# A nanobody meets an acyl carrier protein, replacement by replacement

The target is the acyl carrier protein from Streptomyces arenae.

Target sequence: MSLDALKTILVDSFQIPADQITAEAVPADIGLDSLAFVELSLILEKDLDIKISDDELTDAPTLRDIAALMNERSTMA

Starting nanobody, numbered straight along the chain: QVQLQESGGGLVQPGGSLRLSCAASGSISRINFSGWYRQAPGKQREQVATIIGPSLTNYADSVKGRFTISRDNAKNTVYLQMNSLKPEDTAVYYCNAYFQLGSGRGGESWGQGTQVTVSS

This is the structural model for those sequences.
């Protein structure tokens, strides 16, 4: 669920080809820069009610780690 | 407890169309994320289409241009319009959704599945 949700955002809002979005992908390698992480943080809060800061997203080594943060922050209110 | 109920499956000829519905029941404030997945005999379940909020979408390459995911927030219902159906689309289709409950807590549910069979 969380990787599929992340993929939906990255495809639609960031125009990243779906085939580049894998659990092992490194965010910088698929074009996510510091501005992208700020925007991603805002989308996660606005559309998914998930609070993850841009700093936490920047520190995540892979998309799997971002999805894990999303799962962690979504299962408890 | 929130339950998802799929409907709209059935037998259809190649080139035909079906519209799947996934209705959520229970006390929810909104659907944050939802999607359609499918599983053909002997294969792994695969993502077909996903939607976040009113309009963020993603489609599997095999269905892009033929299938459209949409939602009706007033009815808490997610739809999959399937056009130009092919035998390869034959599968059980499952609805998945992540909800915000009235309490503010998040929840997730899966439907029981609806069979789609495309055969001449």
């Amino acid at each position: 669920m969380s990787l599929d949700a992340l993929k939906t955002i990255l495809v639609d809002s960031f125009q990243i080809p779906a085939d580049q979005i894998t659990a092992e992908a490194v965010p910088a390698d698929i074009g996510l820069d510091s501005l992208a992480f700020v925007e991603l943080s805002l989308i996660l809060e606005k559309d998914l009610d998930i609070k993850i800061s841009d700093d936490e997203l920047t520190d995540a080594p892979t998309l799997r780690d971002i999805a894990a943060l999303m799962n962690e922050r979504s299962t408890m209110a | 407890q929130v339950q998802l109920q799929e409907s709209g499956g059935g037998l259809v000829q190649p080139g035909g169309s079906l519209r799947l519905s996934c209705a959520a029941s229970g006390s929810i404030s909104r659907i944050n994320f939802s999607g359609w997945y499918r599983q053909a005999p002997g294969k792994q379940r695969e993502q077909v289409a996903t939607i976040i909020g009113p309009s963020l979408t993603n489609y599997a390459d095999s269905v892009k241009g033929r299938f459209t995911i949409s939602r009706d927030n007033a009815k808490n219902t997610v739809y999959l319009q399937m056009n130009s159906l092919k035998p390869e689309d034959t599968a059980v289709y499952y609805c998945n959704a992540y909800f915000q409950l009235g309490s503010g807590r998040g929840g997730e549910s899966w439907g029981q599945g609806t069979q789609v069979t495309v055969s001449s």

The structures here are computed, and so is every effect on binding: presumably reasonable guesses from a structure prediction model, not measured results.

## E108→K

E108 sits in CDR3 of the binder, where it only grazes target residue M1. The replacement turns a negative side chain into a positive one.

Affinity annotation (E108→K): a large predicted decline from the running best, which stays as it was. The model finds no placement of this mutant that it trusts, so there are no new contacts to read. The charge reversal is the obvious suspect, but one glancing contact does not explain so large a drop.

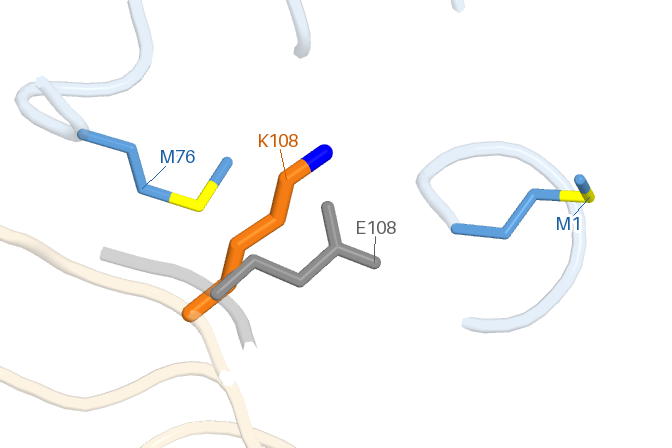
Close-up of E108→K near target residues M1 and M76, with the old side chain gray, the new one orange and the target blue. Each close-up shows one of several predicted models, with close polar atoms joined by dashes; the text counts only contacts that most of the models share.

## R30→K + I52→M

R30, in CDR1, hydrogen-bonds through its side chain to the backbone of target K46 and forms a salt bridge with target D49. I52, in CDR2, packs against A5, T8, I9, D47 and L48 of the target. K keeps the positive charge at 30, and M keeps 52 hydrophobic but makes it longer and more flexible.

Owing to R30→K + I52→M, the complex is predicted to weaken greatly, and neither replacement is kept. The model gives no reliable pose. Perhaps a floppy M fills the space of a compact, branched I poorly, though the pair cannot be separated.

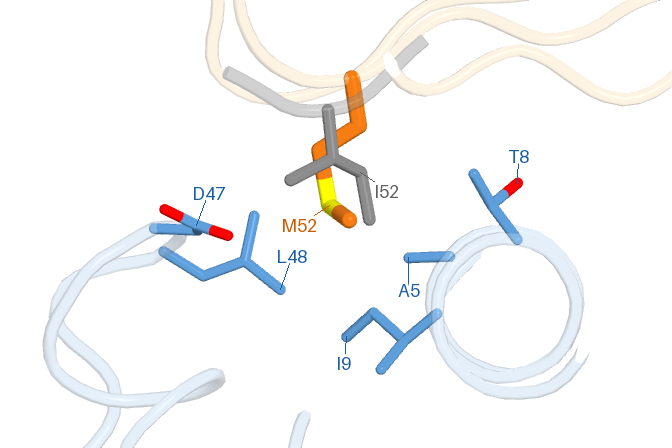
Close-up of I52→M beside target residues A5, T8, I9, D47 and L48.

## F33→L + I52→W

F33, in CDR1, packs its ring on target residues M1, D4 and A5. I52 still holds its hydrophobic place against A5, T8, I9, D47 and L48. This mutant shrinks the first side chain and greatly enlarges the second.

Applied to this binder, F33→L + I52→W is predicted to be strongly detrimental to binding the target. The running best is unchanged, and again no dependable pose emerges. A likely reading is that W is too big for the space I52 occupies, while L gives up an aromatic surface. Which matters more is unknown.

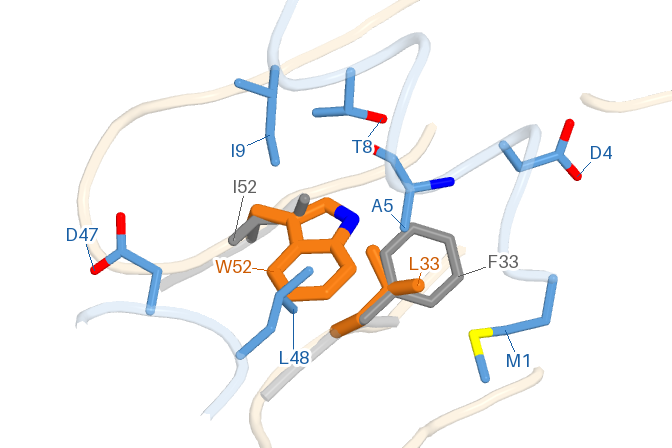
Close-up of F33→L and I52→W, laid onto the earlier design's pose, with target residues including M1, D4, A5, T8 and L48.

## T50→H + I52→N + L56→N

All three positions lie in CDR2. T50 hydrogen-bonds to target T8, I52 packs as before, and L56 packs on target D12. Two hydrophobic side chains become polar amides, and a small hydroxyl side chain becomes a larger ring.

Against the running best, T50→H + I52→N + L56→N likely loses on binding, and by a wide predicted margin. The design reverts to the running best. With no trustworthy pose, the inference rests on polarity: N is a poor substitute for I among the hydrophobic target residues around position 52.

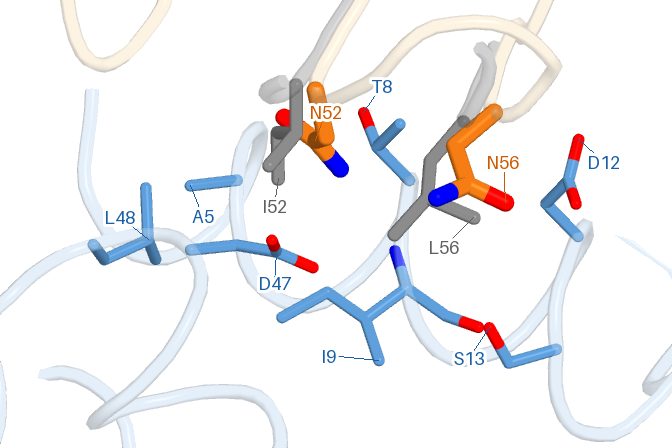
Close-up of I52→N and L56→N, laid onto the earlier design's pose, near target residues A5, T8, I9, D12 and L48.

## G104→R + G106→F

Both glycines are in CDR3. G104 just brushes target A77, and G106 has no steady contact with the target. The replacements add a long positive side chain and an aromatic ring.

Affinity annotation (G104→R + G106→F): no predicted departure from the running best, so neither is carried forward. R104 forms salt bridges with target E45 and D49, though it also sits near the like-charged K51. F106 packs on D49 and S74, and its backbone bonds with the backbone of T75 and A77. Meanwhile R30 loses its salt bridge with D49, N32 its hydrogen bond to D49, and Y37 its packing on D4. The new contacts may simply be paid for by the old ones.

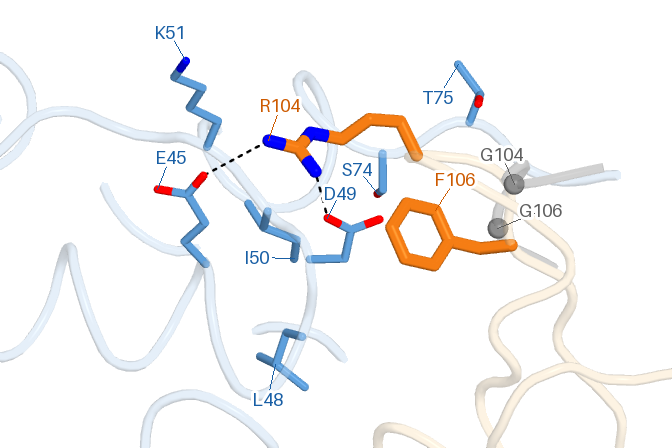
Close-up of G104→R and G106→F among target residues E45, D49, K51, S74 and T75.

## I52→H + T57→N

I52 keeps its packing against A5, T8, I9, D47 and L48. Its CDR2 neighbor T57 makes a hydrogen bond from its own backbone to target D12. H brings a polar ring to 52, and N a slightly larger polar side chain to 57.

Owing to I52→H + T57→N, the complex is predicted to weaken severely, and the running best stands. No pose can be relied on. H, like N before it, is polar where the target offers mostly hydrophobic contact, which may be the trouble, although T57→N could contribute.

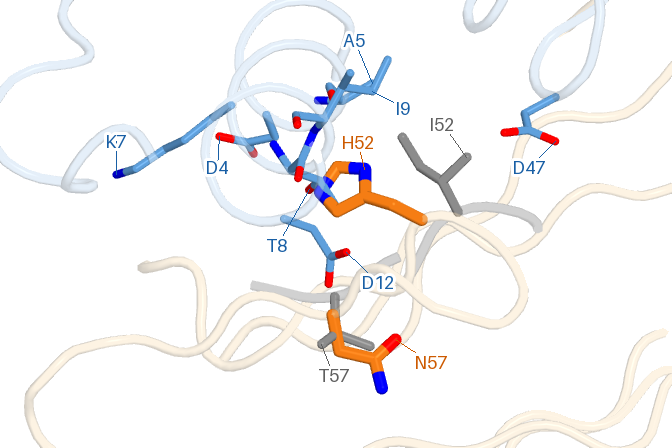
Close-up of I52→H and T57→N, laid onto the earlier design's pose, near target residues A5, T8, I9, D12 and D47.

## S55→M

S55, in CDR2, lightly touches target D12. The replacement swaps a small polar side chain for a long hydrophobic one.

Applied to this binder, S55→M is predicted to be detrimental to binding the target, and S55 stays. M55 still does no more than skim D12, so the contacts do not account for the loss. At most, they show that the added hydrophobic length finds nothing to pack against.

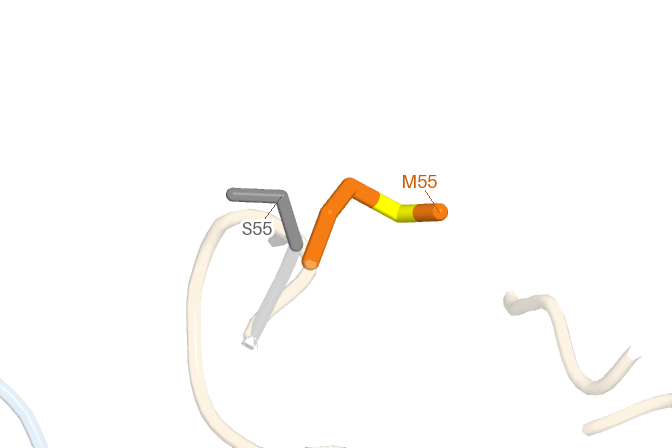
Close-up of S55→M, with no target residue close enough to be drawn.

## L56→Y + N58→G

L56 packs on target D12, and N58, also in CDR2, packs on T8 and V11. One replacement adds an aromatic ring; the other removes a side chain altogether.

Against the running best, L56→Y + N58→G likely loses on binding, so the model predicts, and both are dropped. Y56 reaches D12, S13 and I43, a broader contact than L56 had. G58 is left with a faint touch on T8. The loss of the side chain at 58 probably outweighs the gain at 56, but the two were not tried apart.

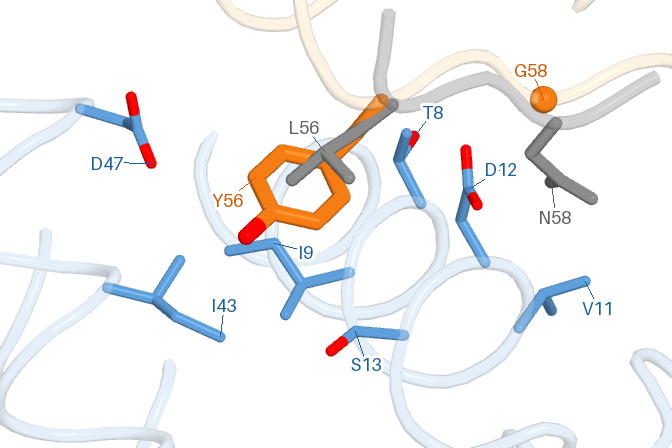
Close-up of L56→Y and N58→G with target residues T8, V11, D12, S13 and I43.

## I52→A + N58→P + Y98→R

I52 and N58 make the CDR2 contacts already described, and Y98, in CDR3, packs on target M1. The mutant trims 52 to a stub, puts a rigid P at 58 and places a positive charge at 98.

Affinity annotation (I52→A + N58→P + Y98→R): a large predicted decline from the running best, which remains in place. The pose is too uncertain to interpret. A is probably too small to replace the packing of I52, but any of the three could be responsible.

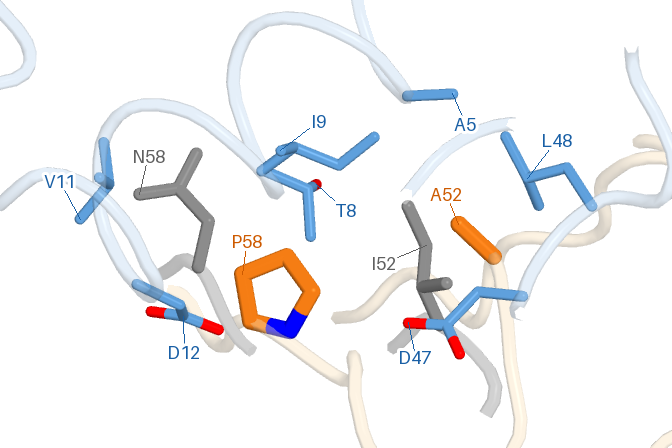
Close-up of I52→A and N58→P with target residues A5, T8, I9, V11 and L48.

## I52→V + Y98→E

I52 again packs on A5, T8, I9, D47 and L48, and Y98 on M1. V is branched like I but slightly smaller. E exchanges the ring at 98 for a negative charge.

Owing to I52→V + Y98→E, the complex is predicted to strengthen, so V52 and E98 join the running best. V52 keeps A5, T8, I9 and L48, giving up only D47. E98 still packs on M1 and adds a side-chain hydrogen bond to the backbone of S2. N32 loses its hydrogen bonds to D49 and to the backbone of L48. V probably suits position 52 because it stays compact and hydrophobic; the share owed to each replacement is unknown.

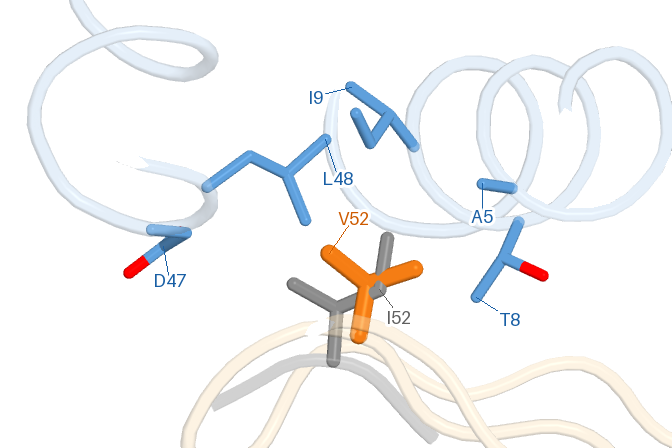
Close-up of I52→V against target residues A5, T8, I9, D47 and L48.

## N58→Y

N58 packs on target T8 and V11. The single replacement gives this CDR2 position a large aromatic side chain.

Applied to this binder, N58→Y is predicted to be beneficial for binding the target, and Y58 is carried forward. It packs on K7, T8, V11 and A18, while framework residue Q47 now contacts D4 and K7. R30 loses a hydrogen bond to the backbone of D47. With only one change made, the gain belongs to Y58, probably because its larger surface covers more of the target.

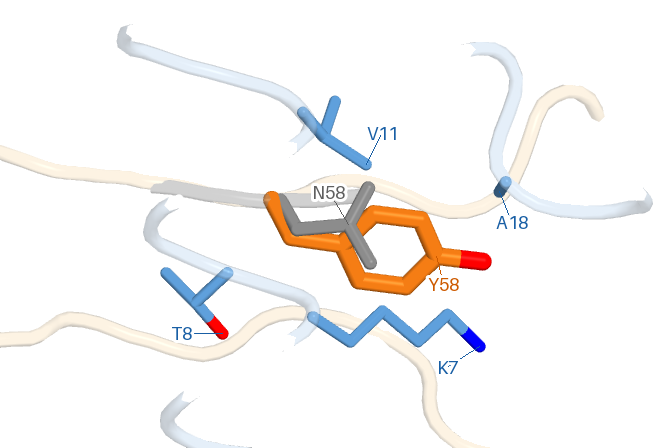
Close-up of N58→Y with target residues K7, T8, V11 and A18.

## Y58→W + S103→W

Y58 packs on K7, T8, V11 and A18. S103, in CDR3, glances off A77. Both become W, the bulkiest side chain.

Against the running best, Y58→W + S103→W likely loses on binding by the model's estimate, and Y58 and S103 remain. W58 touches the same four target residues as Y58, while W103 has no steady contact. Elsewhere, F33 and N96 gain packing on M1, but L56 loses I9 and Q47 loses K7. One plausible cost is a large hydrophobic W103 with no partner on the target.

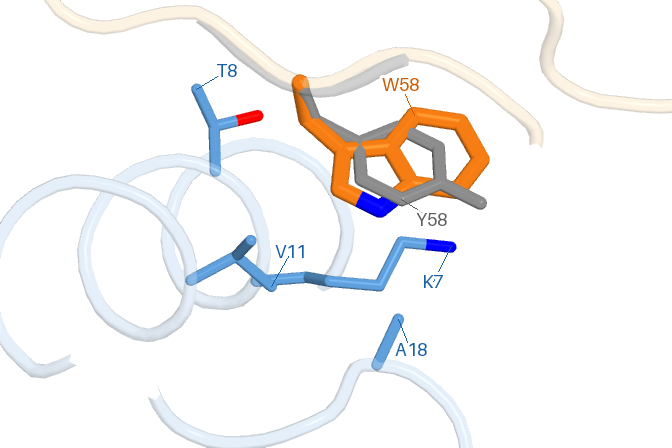
Close-up of Y58→W with target residues K7, T8, V11 and A18.

## R30→E + I51→N + G53→A

In the running best, the R30 side chain hydrogen-bonds to the backbone of target L48 and packs on L48. In CDR2, I51 and G53 make only faint contact with T8 and D47.

Affinity annotation (R30→E + I51→N + G53→A): a predicted decline from the running best, which is retained. E30 lies close to D49, another negative charge, and N51 and A53 touch the target as lightly as before. Repulsion at 30 is the likeliest reason, though I51→N and G53→A are not cleared.

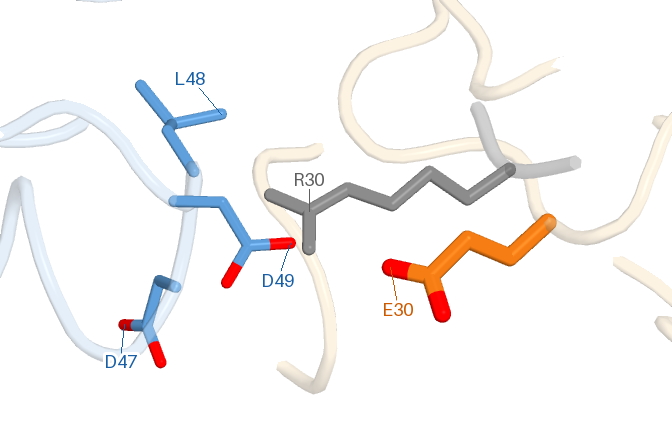
Close-up of R30→E near target residues D47, L48 and D49.

## Y58→N + G106→H

Y58 keeps its four-residue contact, and G106 now just reaches T75. This mutant restores the original N at 58 and gives 106 a polar aromatic ring.

Owing to Y58→N + G106→H, the complex is predicted to stay intact as before, with no change to the running best. N58 retains only T8 and V11. H106 packs on D49 and S74, hydrogen-bonding to D49 and to the backbone of S74. Since N58→Y helped on its own, H106 probably makes up for its removal.

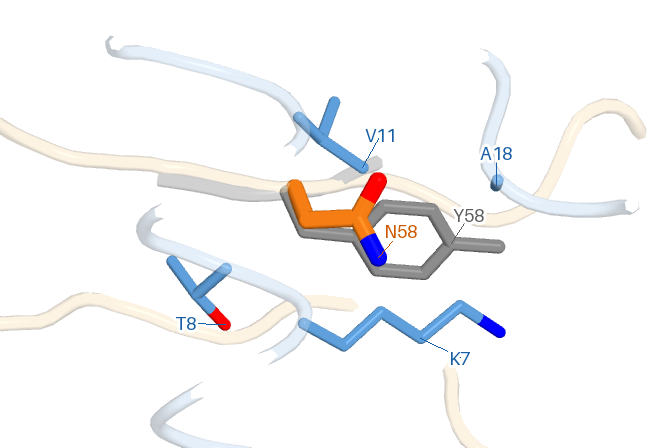
Close-up of Y58→N with target residues K7, T8, V11 and A18.

## S29→F + F33→Y + Y58→N

S29, in CDR1, has no steady contact with the target. F33 packs on D4 and A5, and Y58 on K7, T8, V11 and A18.

Applied to this binder, S29→F + F33→Y + Y58→N is predicted to be strongly detrimental to binding the target, and all three are discarded. F29 still finds no contact, Y33 packs on M1, D4 and A5, and N58 falls back to T8 and V11. Undoing Y58 alone should cost only what it had gained, so F29, Y33 or both probably add to the damage. The contacts do not show how.

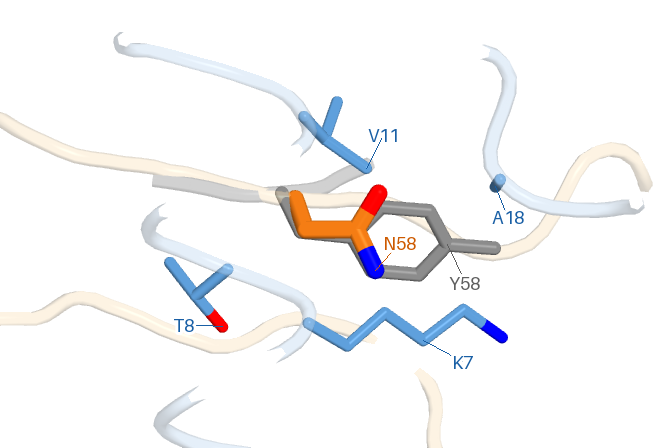
Close-up of Y58→N, from the mutant that also carries S29→F and F33→Y, with target residues K7, T8, V11 and A18.

## R30→K + F33→W

R30 packs on L48 and bonds to its backbone; F33 packs on D4 and A5. K preserves the charge, and W enlarges the ring.

Against the running best, R30→K + F33→W likely loses on binding, with a large predicted drop, so R30 and F33 stay. K30 keeps the hydrogen bond but not the packing. W33 turns to S2, A5, L48, I50 and M70, leaving D4, and T50 loses its bond to T8. New contacts appear from N96, E98 and W110, yet they do not rescue the mutant. W may be too large to sit where F did.

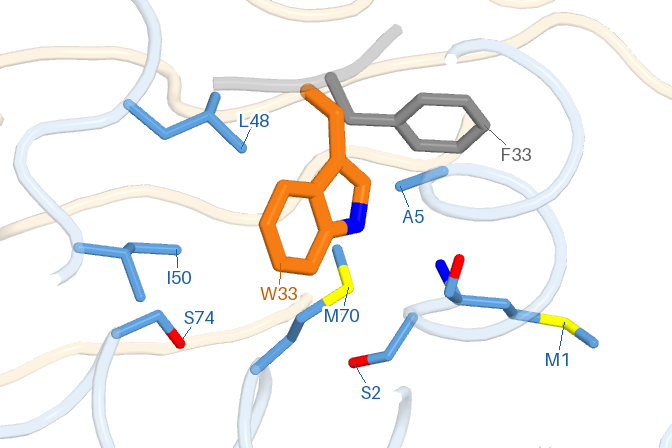
Close-up of F33→W with target residues M1, S2, A5, L48, I50 and M70.

## L56→I + G106→H

L56 packs on I9 and D12, and G106 barely meets T75. I has the same size as L but branches closer to the backbone; H returns at 106, this time with Y58 in place.

Affinity annotation (L56→I + G106→H): a predicted improvement over the running best, which now includes I56 and H106. I56 packs on T8, I9 and D12. H106 packs on D49 and S74 and hydrogen-bonds to D49, including its backbone. T57 loses its bond to D12. A polar ring beside acidic D49 is a sensible match, though L56→I may share the credit.

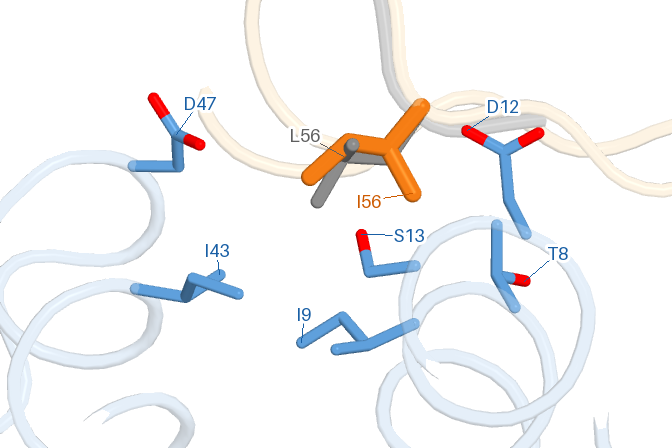
Close-up of L56→I with target residues T8, I9, D12, S13 and I43.

## N32→L + E98→F + R105→L

N32, in CDR1, packs on L48 and hydrogen-bonds to its backbone. In CDR3, E98 packs on M1 and R105 on A77. All three become hydrophobic.

Owing to N32→L + E98→F + R105→L, the complex is predicted to strengthen, and all three are adopted. L32 packs on L48 and D49, F98 on M1, I50 and S74, and L105 on T75 and A77. T57 regains its bond to D12, while R30 loses its bond to the backbone of K46. More hydrophobic surface against the target is the probable benefit, shared among the three in unknown proportions.

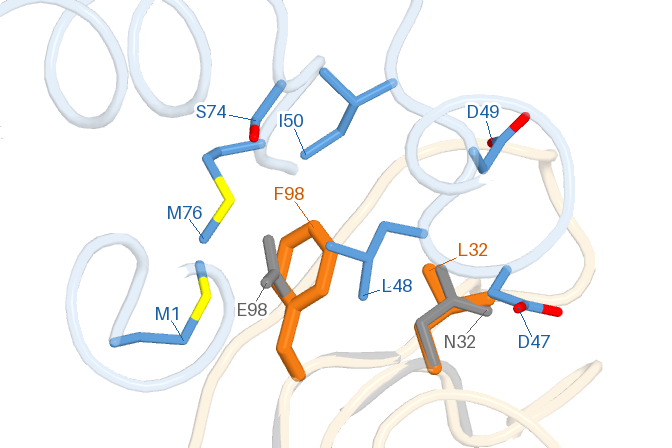
Close-up of N32→L and E98→F with target residues M1, L48, D49, I50, S74 and M76.

This last mutant is the overall best, predicted to bind far better than the starting nanobody. It carries L32, V52, I56, Y58, F98, L105 and H106.

Final nanobody: QVQLQESGGGLVQPGGSLRLSCAASGSISRILFSGWYRQAPGKQREQVATIVGPSITYYADSVKGRFTISRDNAKNTVYLQMNSLKPEDTAVYYCNAFFQLGSGLHGESWGQGTQVTVSS

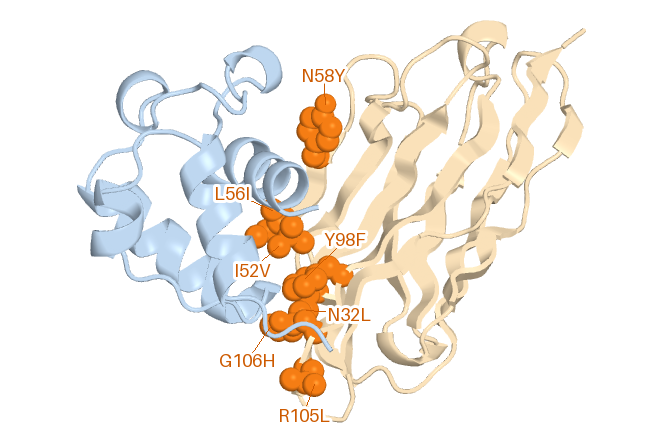
The whole final complex, with the target pale blue, the binder pale orange and the side chains that differ from the start shown as orange spheres.

## What this target wants from a binder

The predictions favor a compact, branched, hydrophobic side chain at position 52, against A5, T8, I9 and L48. V appears in an improved mutant, whereas M, W, N, H and A all appear in mutants that fall far behind, always with other replacements. Next to it, 56 seems to suit I, and 58 favors Y, the one gain isolated by a single replacement. G, P and W at 58 occur only in losing combinations.

F33 is best left alone: L, Y and W each accompany a large predicted loss, though never by themselves. T50 and T57 are also worth keeping for their hydrogen bonds to T8 and D12, on thinner evidence.

In CDR3, the predictions favor H at 106, near D49 and S74, and hydrophobic side chains at 98 and 105, facing M1, I50, T75 and A77. Position 98 is tolerant, since E also features in an improved mutant, but R features in a failed one. In CDR1, L at 32 works within the final combination.

As for what to avoid, a negative charge at 30 sits badly near D49, and even K there appears only in losing pairs. E108→K and S55→M are each predicted to hurt alone, for reasons the contacts leave open. Bulky hydrophobic side chains that reach no target residue, as at 29 and 103, come only with losses. The broad lesson is to fill the hydrophobic patches snugly, place polar groups where D49 can use them, and remember that replacements tested together share both credit and blame.